# Swapping antibody residues against an MmcQ/YjbR family protein

The target is an MmcQ/YjbR family DNA-binding protein from Actinomycetes.

Target sequence: MSAAGDRLQDTARKTALSLPDVSHSRPFTPRLDVYKVADKVFLIVTDDPDEQIITVKCEPEHARALERGYASITPGRYLDKRHWISLGPGRGITKQLINDAVEHSYDLVVDG

Starting antibody Fv, numbered sequentially along each chain: VH: QVQLVQSGAEVRKPGASVKVSCKASGDTFSDQIYSWVRQAPGQGLEWMGSILPRYGDTAYAQKFQGRVTITADESTSTAYMELSSLRSEDTAIYYCARFDMADEVFDSWGKGTLVTVSS VL: DIQMTQSPSTLSASIGDRVTITCRASEGISSILAWYQQKPGKAPKLLIYKADSLESGAPSRFSGSGSGTDFTLTISSLQPDDFATYYCQQSNDLPYTFGGGTKLEIK

Predicted starting complex, target first:
């Protein structure tokens, strides 16, 4: 685990919990903290000290652009690769990028 | 697209064990939740348990606790279900299925493996 | 364990009919309910997720509704391909549980 990974995950959690009507639980395994709005998943925080990531929903074209632009953004773990991305700590993974990704995922889920 | 290929039909006597395999392709094996669901002849569907291979984390239905063991081999992308102390009522088709955590559904299914328990 | 009760267990209907199948959970499951279609000798196939969302590739004549404990699956105009057994399934709590099934037969 790393300080950058901790900051990534702490930022994502704080942003998610600041949004309306958010709940979270660990429904299958204690390693996956699953955040929902209106019973729909929009953020998964992975408690793996060797690979600290978050996973969020993203439009397919935007997801592909993020994957090309950032080495630590990959197709979503656990989920549909077209509509989900995973973010790890890395170059360009700023607090603002993390906030935007979490909020955008929330908006996609609420609007859908 | 995840494809799930299951091992062939098995015949066992009461008291024996059976181990069924489910080879996954088309996605990252270690990061998907694989589940086992059985269906006795003419009956409904029954969830037995699930595994997340990366960590080996499992959950089991209480009915099968102590008799079922679900494992995974990341090197071969294969999940396994072993059911011990077999009884005639364990005769069923055993499906493997992927559980999608976003939609919370079984979105891909193997073709099933018939296990027959007869004396 | 959350018990899922489907009704009817068997339903006879004609092509073109509007068909409604119900599912009741023994305790609240929010909208975390799925519907599956199963034909003889085949694995189940996902049809509806989160109570009312149609799975990609499923025919638009299928719809789902409900929240809490009471859920319905509706086929607006029955087609020959729709004669099958339908299962509801909750993922709100472990263990995941299925309804007993509704066999839809040609009249």
């Amino acid at each position: 685990m790393s300080a950058a990974g901790d900051r990534l995950q702490d930022t994502a959690r704080k942003t998610a919990l600041s949004l309306p009507d958010v709940s979270h639980s660990r429904p299958f395994t204690p390693r996956l903290d699953v955040y929902k709005v209106a019973d729909k998943v929009f953020l998964i925080v992975t408690d793996d000290p060797d690979e600290q990531i978050i996973t969020v929903k993203c439009e397919p074209e935007h997801a592909r652009a993020l994957e090309r632009g950032y080495a630590s953004i990959t197709p979503g773990r656990y989920l549909d690769k077209r509509h989900w991305i995973s973010l790890g700590p890395g170059r360009g993974i700023t607090k603002q990028l993390i906030n935007d990704a979490v909020e955008h995922s929330y908006d996609l889920v609420v609007d859908g | 697209q995840v494809q799930l290929v299951q091992s062939g039909a098995e015949v066992r006597k009461p008291g024996a064990s059976v181990k069924v395999s489910c080879k996954a392709s088309g996605d990252t094996f270690s990061d998907q939740i694989y589940s086992w669901v059985r269906q006795a002849p003419g009956q409904g569907l029954e969830w037995m348990g699930s595994i997340l291979p990366r960590y080996g984390d499992t959950a089991y239905a209480q009915k099968f606790q102590g008799r079922v063991t679900i494992t995974a081999d990341e090197s071969t992308s294969t999940a396994y279900m072993e059911l011990s102390s077999l009884r005639s009522e364990d005769t069923a088709i055993y499906y493997c299925a992927r559980f999608d955590m976003a939609d919370e559904v079984f979105d891909s299914w193997g073709k099933g493996t018939l296990v027959t328990v007869s004396s | 364990d959350i018990q899922m009760t489907q009704s009817p267990s068997t339903l006879s209907a004609s092509i073109g009919d509007r068909v409604t199948i119900t599912c009741r959970a023994s305790e609240g499951i929010s909208s975390i309910l799925a519907w599956y279609q199963q034909k003889p000798g085949k694995a189940p196939k996902l049809l509806i997720y989160k109570a009312d969302s149609l799975e990609s590739g499923a025919p638009s004549r299928f719809s789902g509704s409900g929240s809490g404990t009471d859920f319905t699956l509706t086929i607006s105009s029955l087609q020959p391909d729709d004669f099958a057994t339908y299962y509801c399934q909750q993922s709100n709590d472990l263990p995941y549980t299925f309804g007993g099934g509704t066999k839809l037969e040609i009249k």

Every verdict on binding is a prediction, with structures and outcomes alike computed rather than measured.

## 1. Heavy-chain D31→I and D57→W

Heavy-chain D31 and D57 form salt bridges with target R77 and R31, respectively. Is a candidate with isoleucine and tryptophan there predicted to bind more strongly?

No, it appears far weaker. The tryptophan spreads over target T29, R31, L32, T46 and D48, but this probably cannot repay losing both salt bridges and hydrogen bonds to T29 and D48.

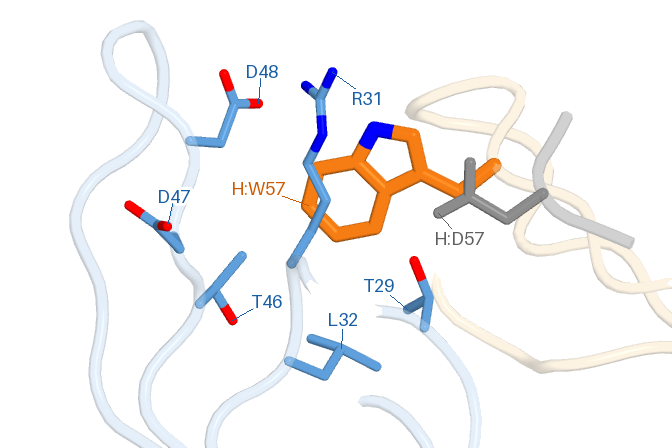
Heavy-chain D57→W, old side chain gray and new orange, with target residues including T29, R31 and D48 in blue. Throughout, dashed lines are the polar contacts of just the one model drawn; the text counts only contacts that most of the models share.

## 2. Heavy-chain L52→F and R54→T

Heavy-chain L52 rests against target L32, while heavy-chain R54 pairs with target E51 near the like-charged R77. Do these swaps improve predicted binding, or are they a liability?

Neither; they are about neutral. The phenylalanine adds target T29 and Y78, while the threonine gives up both an attraction and a repulsion, which may cancel.

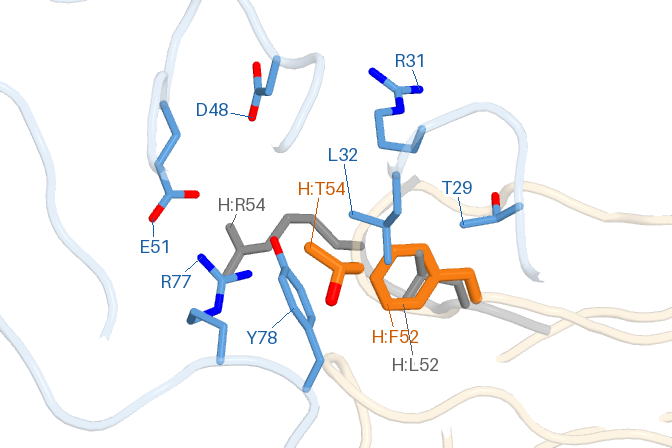
Heavy-chain L52→F and R54→T with target T29, L32, E51, R77 and Y78.

## 3. Heavy-chain I33→W and light-chain L94→V

Heavy-chain I33 leans on target F28, and light-chain L94 grazes target P27. If both were swapped, would predicted binding suffer?

No, it would hold steady. The tryptophan adds target T29 and the valine still grazes P27. Salt bridges to target R77 and E51 disappear, perhaps offsetting the extra packing.

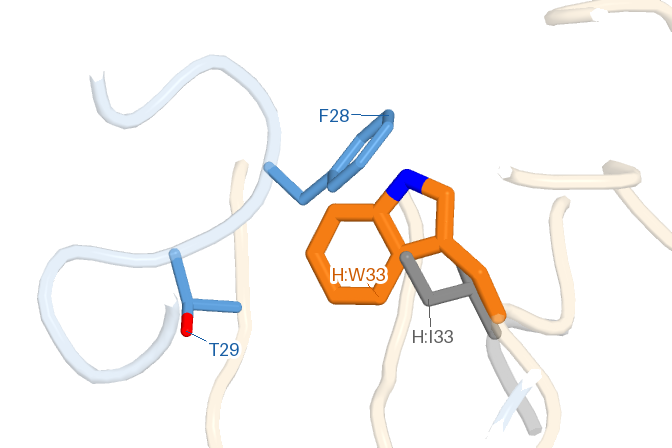
Heavy-chain I33→W beside target F28 and T29.

## 4. Heavy-chain D57→G and E104→A

Heavy-chain D57 and E104 pair with target R31 and K36, respectively. Is a candidate without these acids predicted to bind more strongly?

No, it appears far weaker. The antibody cannot be placed reliably, so its new contacts are unknown. Removing two partners for the target's positive charges is a plausible cause.

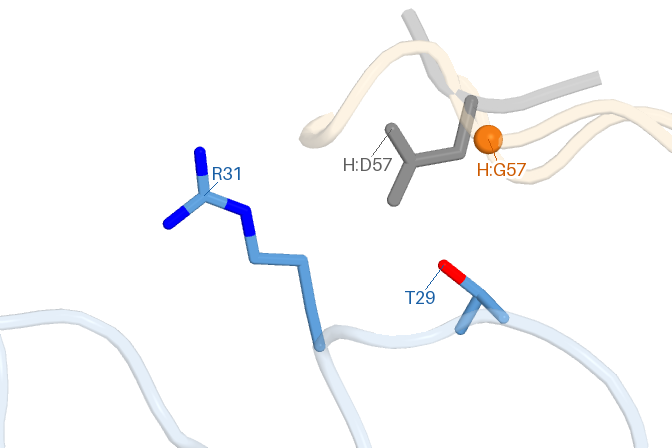
Heavy-chain D57→G with target T29 and R31.

## 5. Heavy-chain M101→W and light-chain S31→Y

Heavy-chain M101, in CDR-H3, lies against target L32 and Y78, and light-chain S31 hydrogen-bonds to target D39. Do aromatic replacements help predicted binding or hurt it?

They hurt it. The tryptophan adds target L79, but the tyrosine only brushes D39, and a hydrogen bond to target D48 also goes. The lost hydrogen bonds may outweigh the added packing.

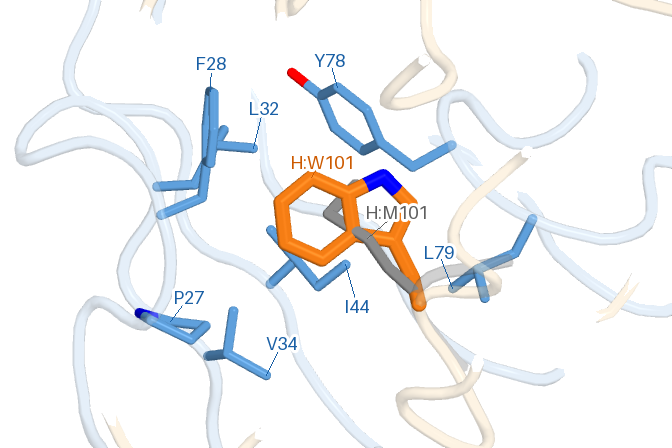
Heavy-chain M101→W among target F28, L32, Y78 and L79.

## 6. Heavy-chain Y55→W and light-chain L94→Y

Heavy-chain Y55, in CDR-H2, contacts target R31 and hydrogen-bonds to D48, while light-chain L94 skims target P27. Would predicted binding suffer with larger residues here?

No, it would improve, and this candidate becomes the baseline. The tryptophan keeps those contacts and adds target L32 and T46, while the new tyrosine brushes P27 and F28. Target F28 also trades CDR-H2 contacts for CDR-H3 ones. Broader packing probably helps, though neither swap can be credited alone.

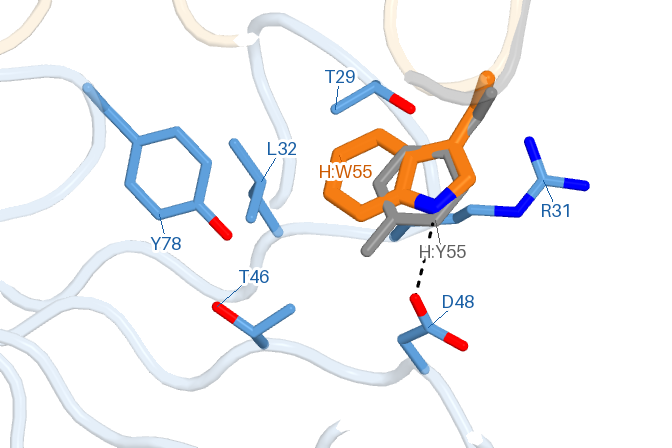
Heavy-chain Y55→W with target R31, L32, T46 and D48.

## 7. Heavy-chain L52→H and F99→D

Heavy-chain L52 now only grazes target T29 and L32, and heavy-chain F99 presses on target F28. Are polar replacements predicted to strengthen binding?

No, it appears much weaker. The histidine reaches target F28, but the aspartate finds no lasting partner. A charge beside that hydrophobic ring is probably costly.

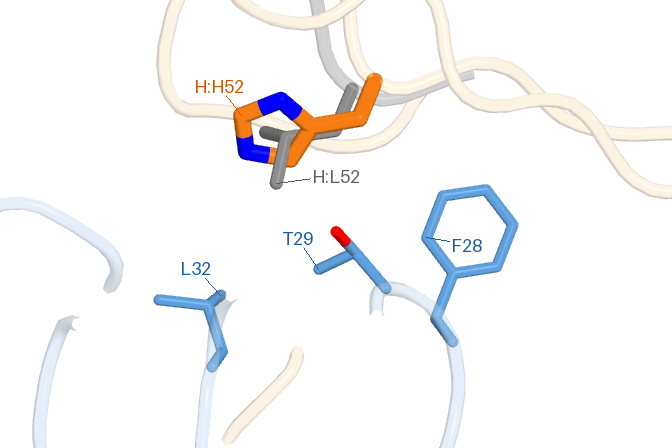
Heavy-chain L52→H near target F28, T29 and L32.

## 8. Heavy-chain W55→T and light-chain S31→L

Heavy-chain W55 covers target R31, L32, T46 and D48, and light-chain S31 hydrogen-bonds to target D39. Are these swaps a predicted gain or a liability?

They are a large liability. The threonine touches only target D48, the leucine scarcely reaches D39, and the salt bridge to R31 breaks. Lost hydrogen bonds at both target aspartates likely contribute.

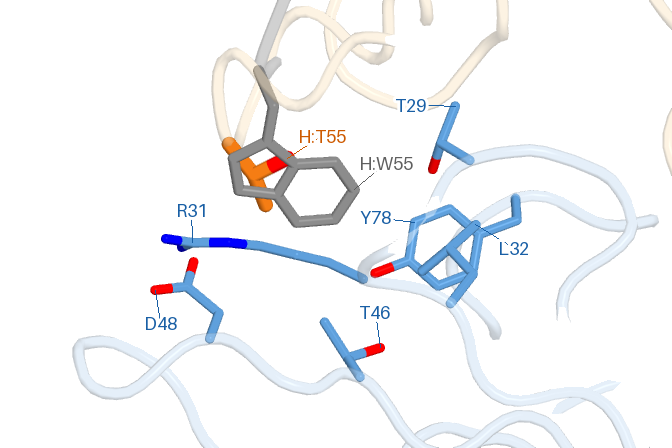
Heavy-chain W55→T with target R31, L32, T46 and D48.

## 9. Heavy-chain T28→D and F99→L

Heavy-chain T28 lightly touches target K81, and heavy-chain F99 sits against target F28. If these swaps were made, would predicted binding suffer?

No, it would improve, and both join the baseline. The leucine keeps the contact with target F28, while the aspartate has no stable partner in this model. The contacts do not explain the gain.

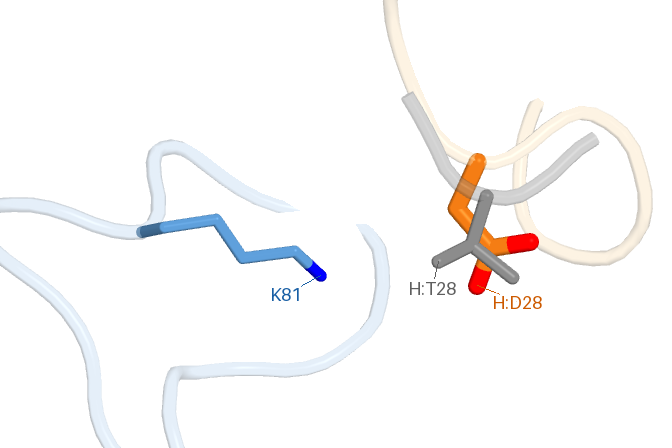
Heavy-chain T28→D with target K81.

## 10. Heavy-chain W55→R and M101→Y

Heavy-chain W55 spans target R31, L32, T46 and Y78 and hydrogen-bonds to D48; heavy-chain M101 meets target F28, L32 and Y78. Is this candidate predicted to bind more tightly?

No, it appears far weaker. The arginine forms salt bridges with target D48 and E51, and the tyrosine adds L79. Losing the tryptophan's packing while replacing a flexible methionine with a rigid ring may cost more than these contacts return.

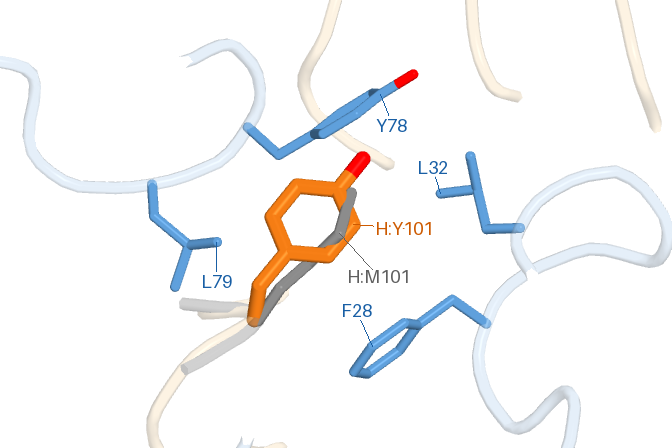
Heavy-chain M101→Y among target F28, L32, Y78 and L79.

## 11. Light-chain I32→F and Y96→F

Light-chain I32 rests on target D39, and light-chain Y96 brushes target F28. Do two phenylalanines improve predicted binding, or are they a liability?

They are a liability. Light-chain F32 adds target K36, but light-chain F96 makes no lasting contact. The missing hydroxyl may matter, though these contacts leave the cause unclear.

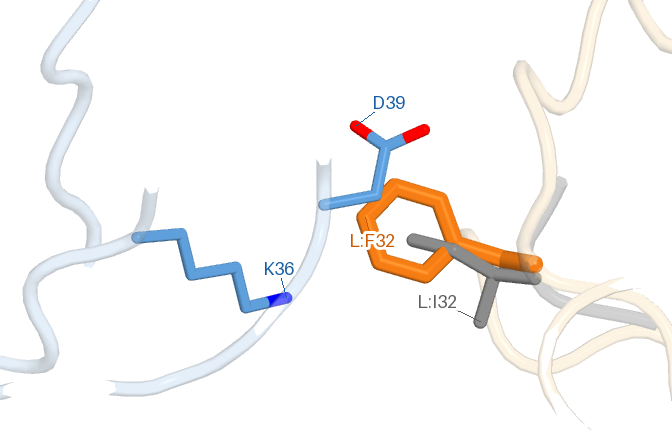
Light-chain I32→F beside target K36 and D39.

## 12. Heavy-chain D31→L and W55→K

Heavy-chain D31 pairs with target R77 and touches Y78, while heavy-chain W55 covers the patch around target L32. Would predicted binding suffer from these swaps?

No, it would stay about level. The leucine keeps the packing without the salt bridge, and the lysine pairs with target D50. Heavy-chain L52 settles against target L32 and Y78, possibly standing in for the tryptophan. Heavy-chain D57 exchanges its salt bridge for a hydrogen bond to target R31's backbone.

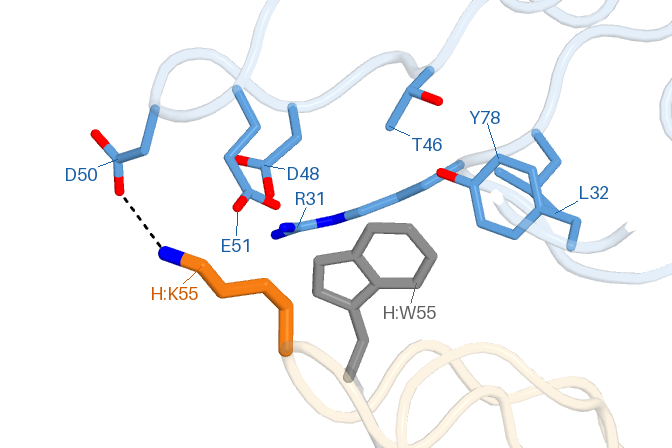
Heavy-chain W55→K with target L32, D48, D50 and E51.

## 13. Heavy-chain I33→L and A102→G

Heavy-chain I33 contacts target F28, and heavy-chain A102 skims target V41, L79 and W84. Is this candidate predicted to bind more strongly?

Yes, it appears to, and it becomes the baseline. The leucine stays on target F28 and the glycine just grazes L79. No new contact explains the gain, although glycine may let CDR-H3 settle more comfortably.

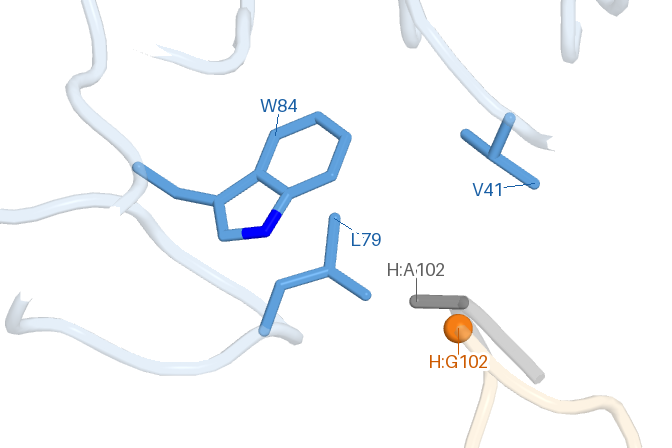
Heavy-chain A102→G near target V41, L79 and W84.

## 14. Heavy-chain D28→Y and light-chain S30→Y

In this baseline, heavy-chain D28 forms a salt bridge with target K81, and light-chain S30 lightly touches target D39. Do tyrosines help predicted binding or hinder it?

They hinder it. The rings lie against the same target residues, but the salt bridge goes, as does heavy-chain Q32's hydrogen bond to target Y78's backbone. Packing seems a poor substitute here.

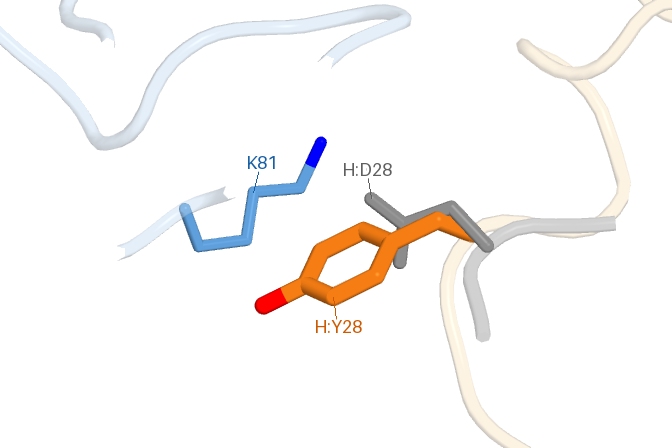
Heavy-chain D28→Y beside target K81.

## 15. Light-chain I32→F and S91→T

Light-chain I32 lies against target D39, and light-chain S91 just reaches target P27. If both were swapped, would predicted binding suffer?

No, it would hold steady. The phenylalanine again adds target K36, and the threonine has no stable contact. This hints, without proof, that light-chain Y96→F was the costlier swap in candidate 11.

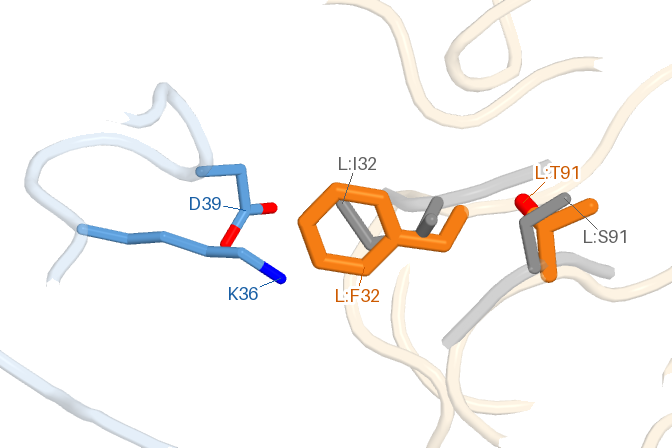
Light-chain I32→F and S91→T with target K36 and D39.

## 16. Heavy-chain D57→K and light-chain Y96→T

Heavy-chain D57 pairs with target R31, and light-chain Y96 now hydrogen-bonds to target P27's backbone. Is this candidate predicted to bind more strongly?

No, it appears far weaker. The lysine reaches target D50 but sits close to the positive R31, while the threonine bonds to P27 through its backbone and touches F28. Turning attraction into repulsion is a likely contributor.

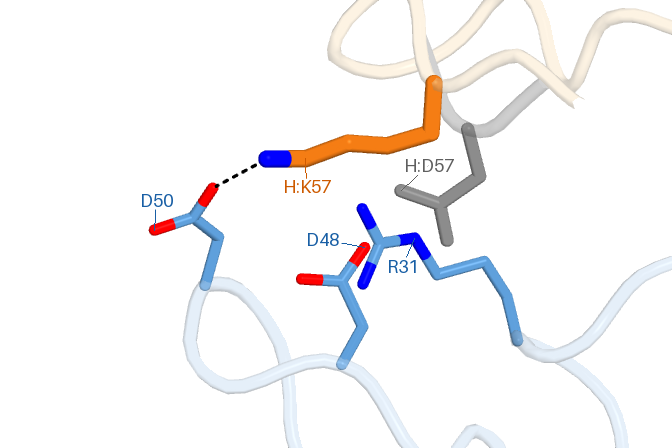
Heavy-chain D57→K with target R31, D48 and D50, the old binder overlaid on the new pose.

## Which design comes out best?

Candidate 13 does, with far stronger predicted binding than the start and a confidently modelled interface. It carries heavy-chain T28→D, I33→L, Y55→W, F99→L and A102→G, plus light-chain L94→Y.

Final sequence: VH: QVQLVQSGAEVRKPGASVKVSCKASGDDFSDQLYSWVRQAPGQGLEWMGSILPRWGDTAYAQKFQGRVTITADESTSTAYMELSSLRSEDTAIYYCARLDMGDEVFDSWGKGTLVTVSS VL: DIQMTQSPSTLSASIGDRVTITCRASEGISSILAWYQQKPGKAPKLLIYKADSLESGAPSRFSGSGSGTDFTLTISSLQPDDFATYYCQQSNDYPYTFGGGTKLEIK

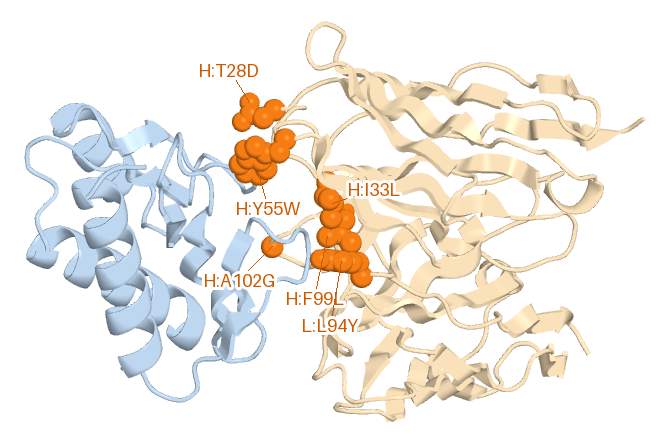
The final complex, target pale blue and binder pale orange, with side chains that differ from the start as orange spheres.

## What does this target want from a binder?

Because the swaps come in pairs, single-position preferences are inferences. The predictions favor hydrophobic packing around target F28, L32 and Y78, supplied by heavy-chain L33, W55, L99 and M101 and light-chain Y94. Heavy-chain 55 also tolerates lysine in one pairing, and glycine suits heavy-chain 102.

Around this core, they favor acids at heavy-chain 28, 57 and 104, facing target K81, R31 and K36. They also favor hydrogen bonds from light-chain S31 to target D39 and from light-chain Y96 to target P27's backbone.

They disfavor replacing heavy-chain D57 or light-chain Y96, putting an acid at heavy-chain 99 or an aromatic ring at heavy-chain 101, and adding bulk at light-chain 31.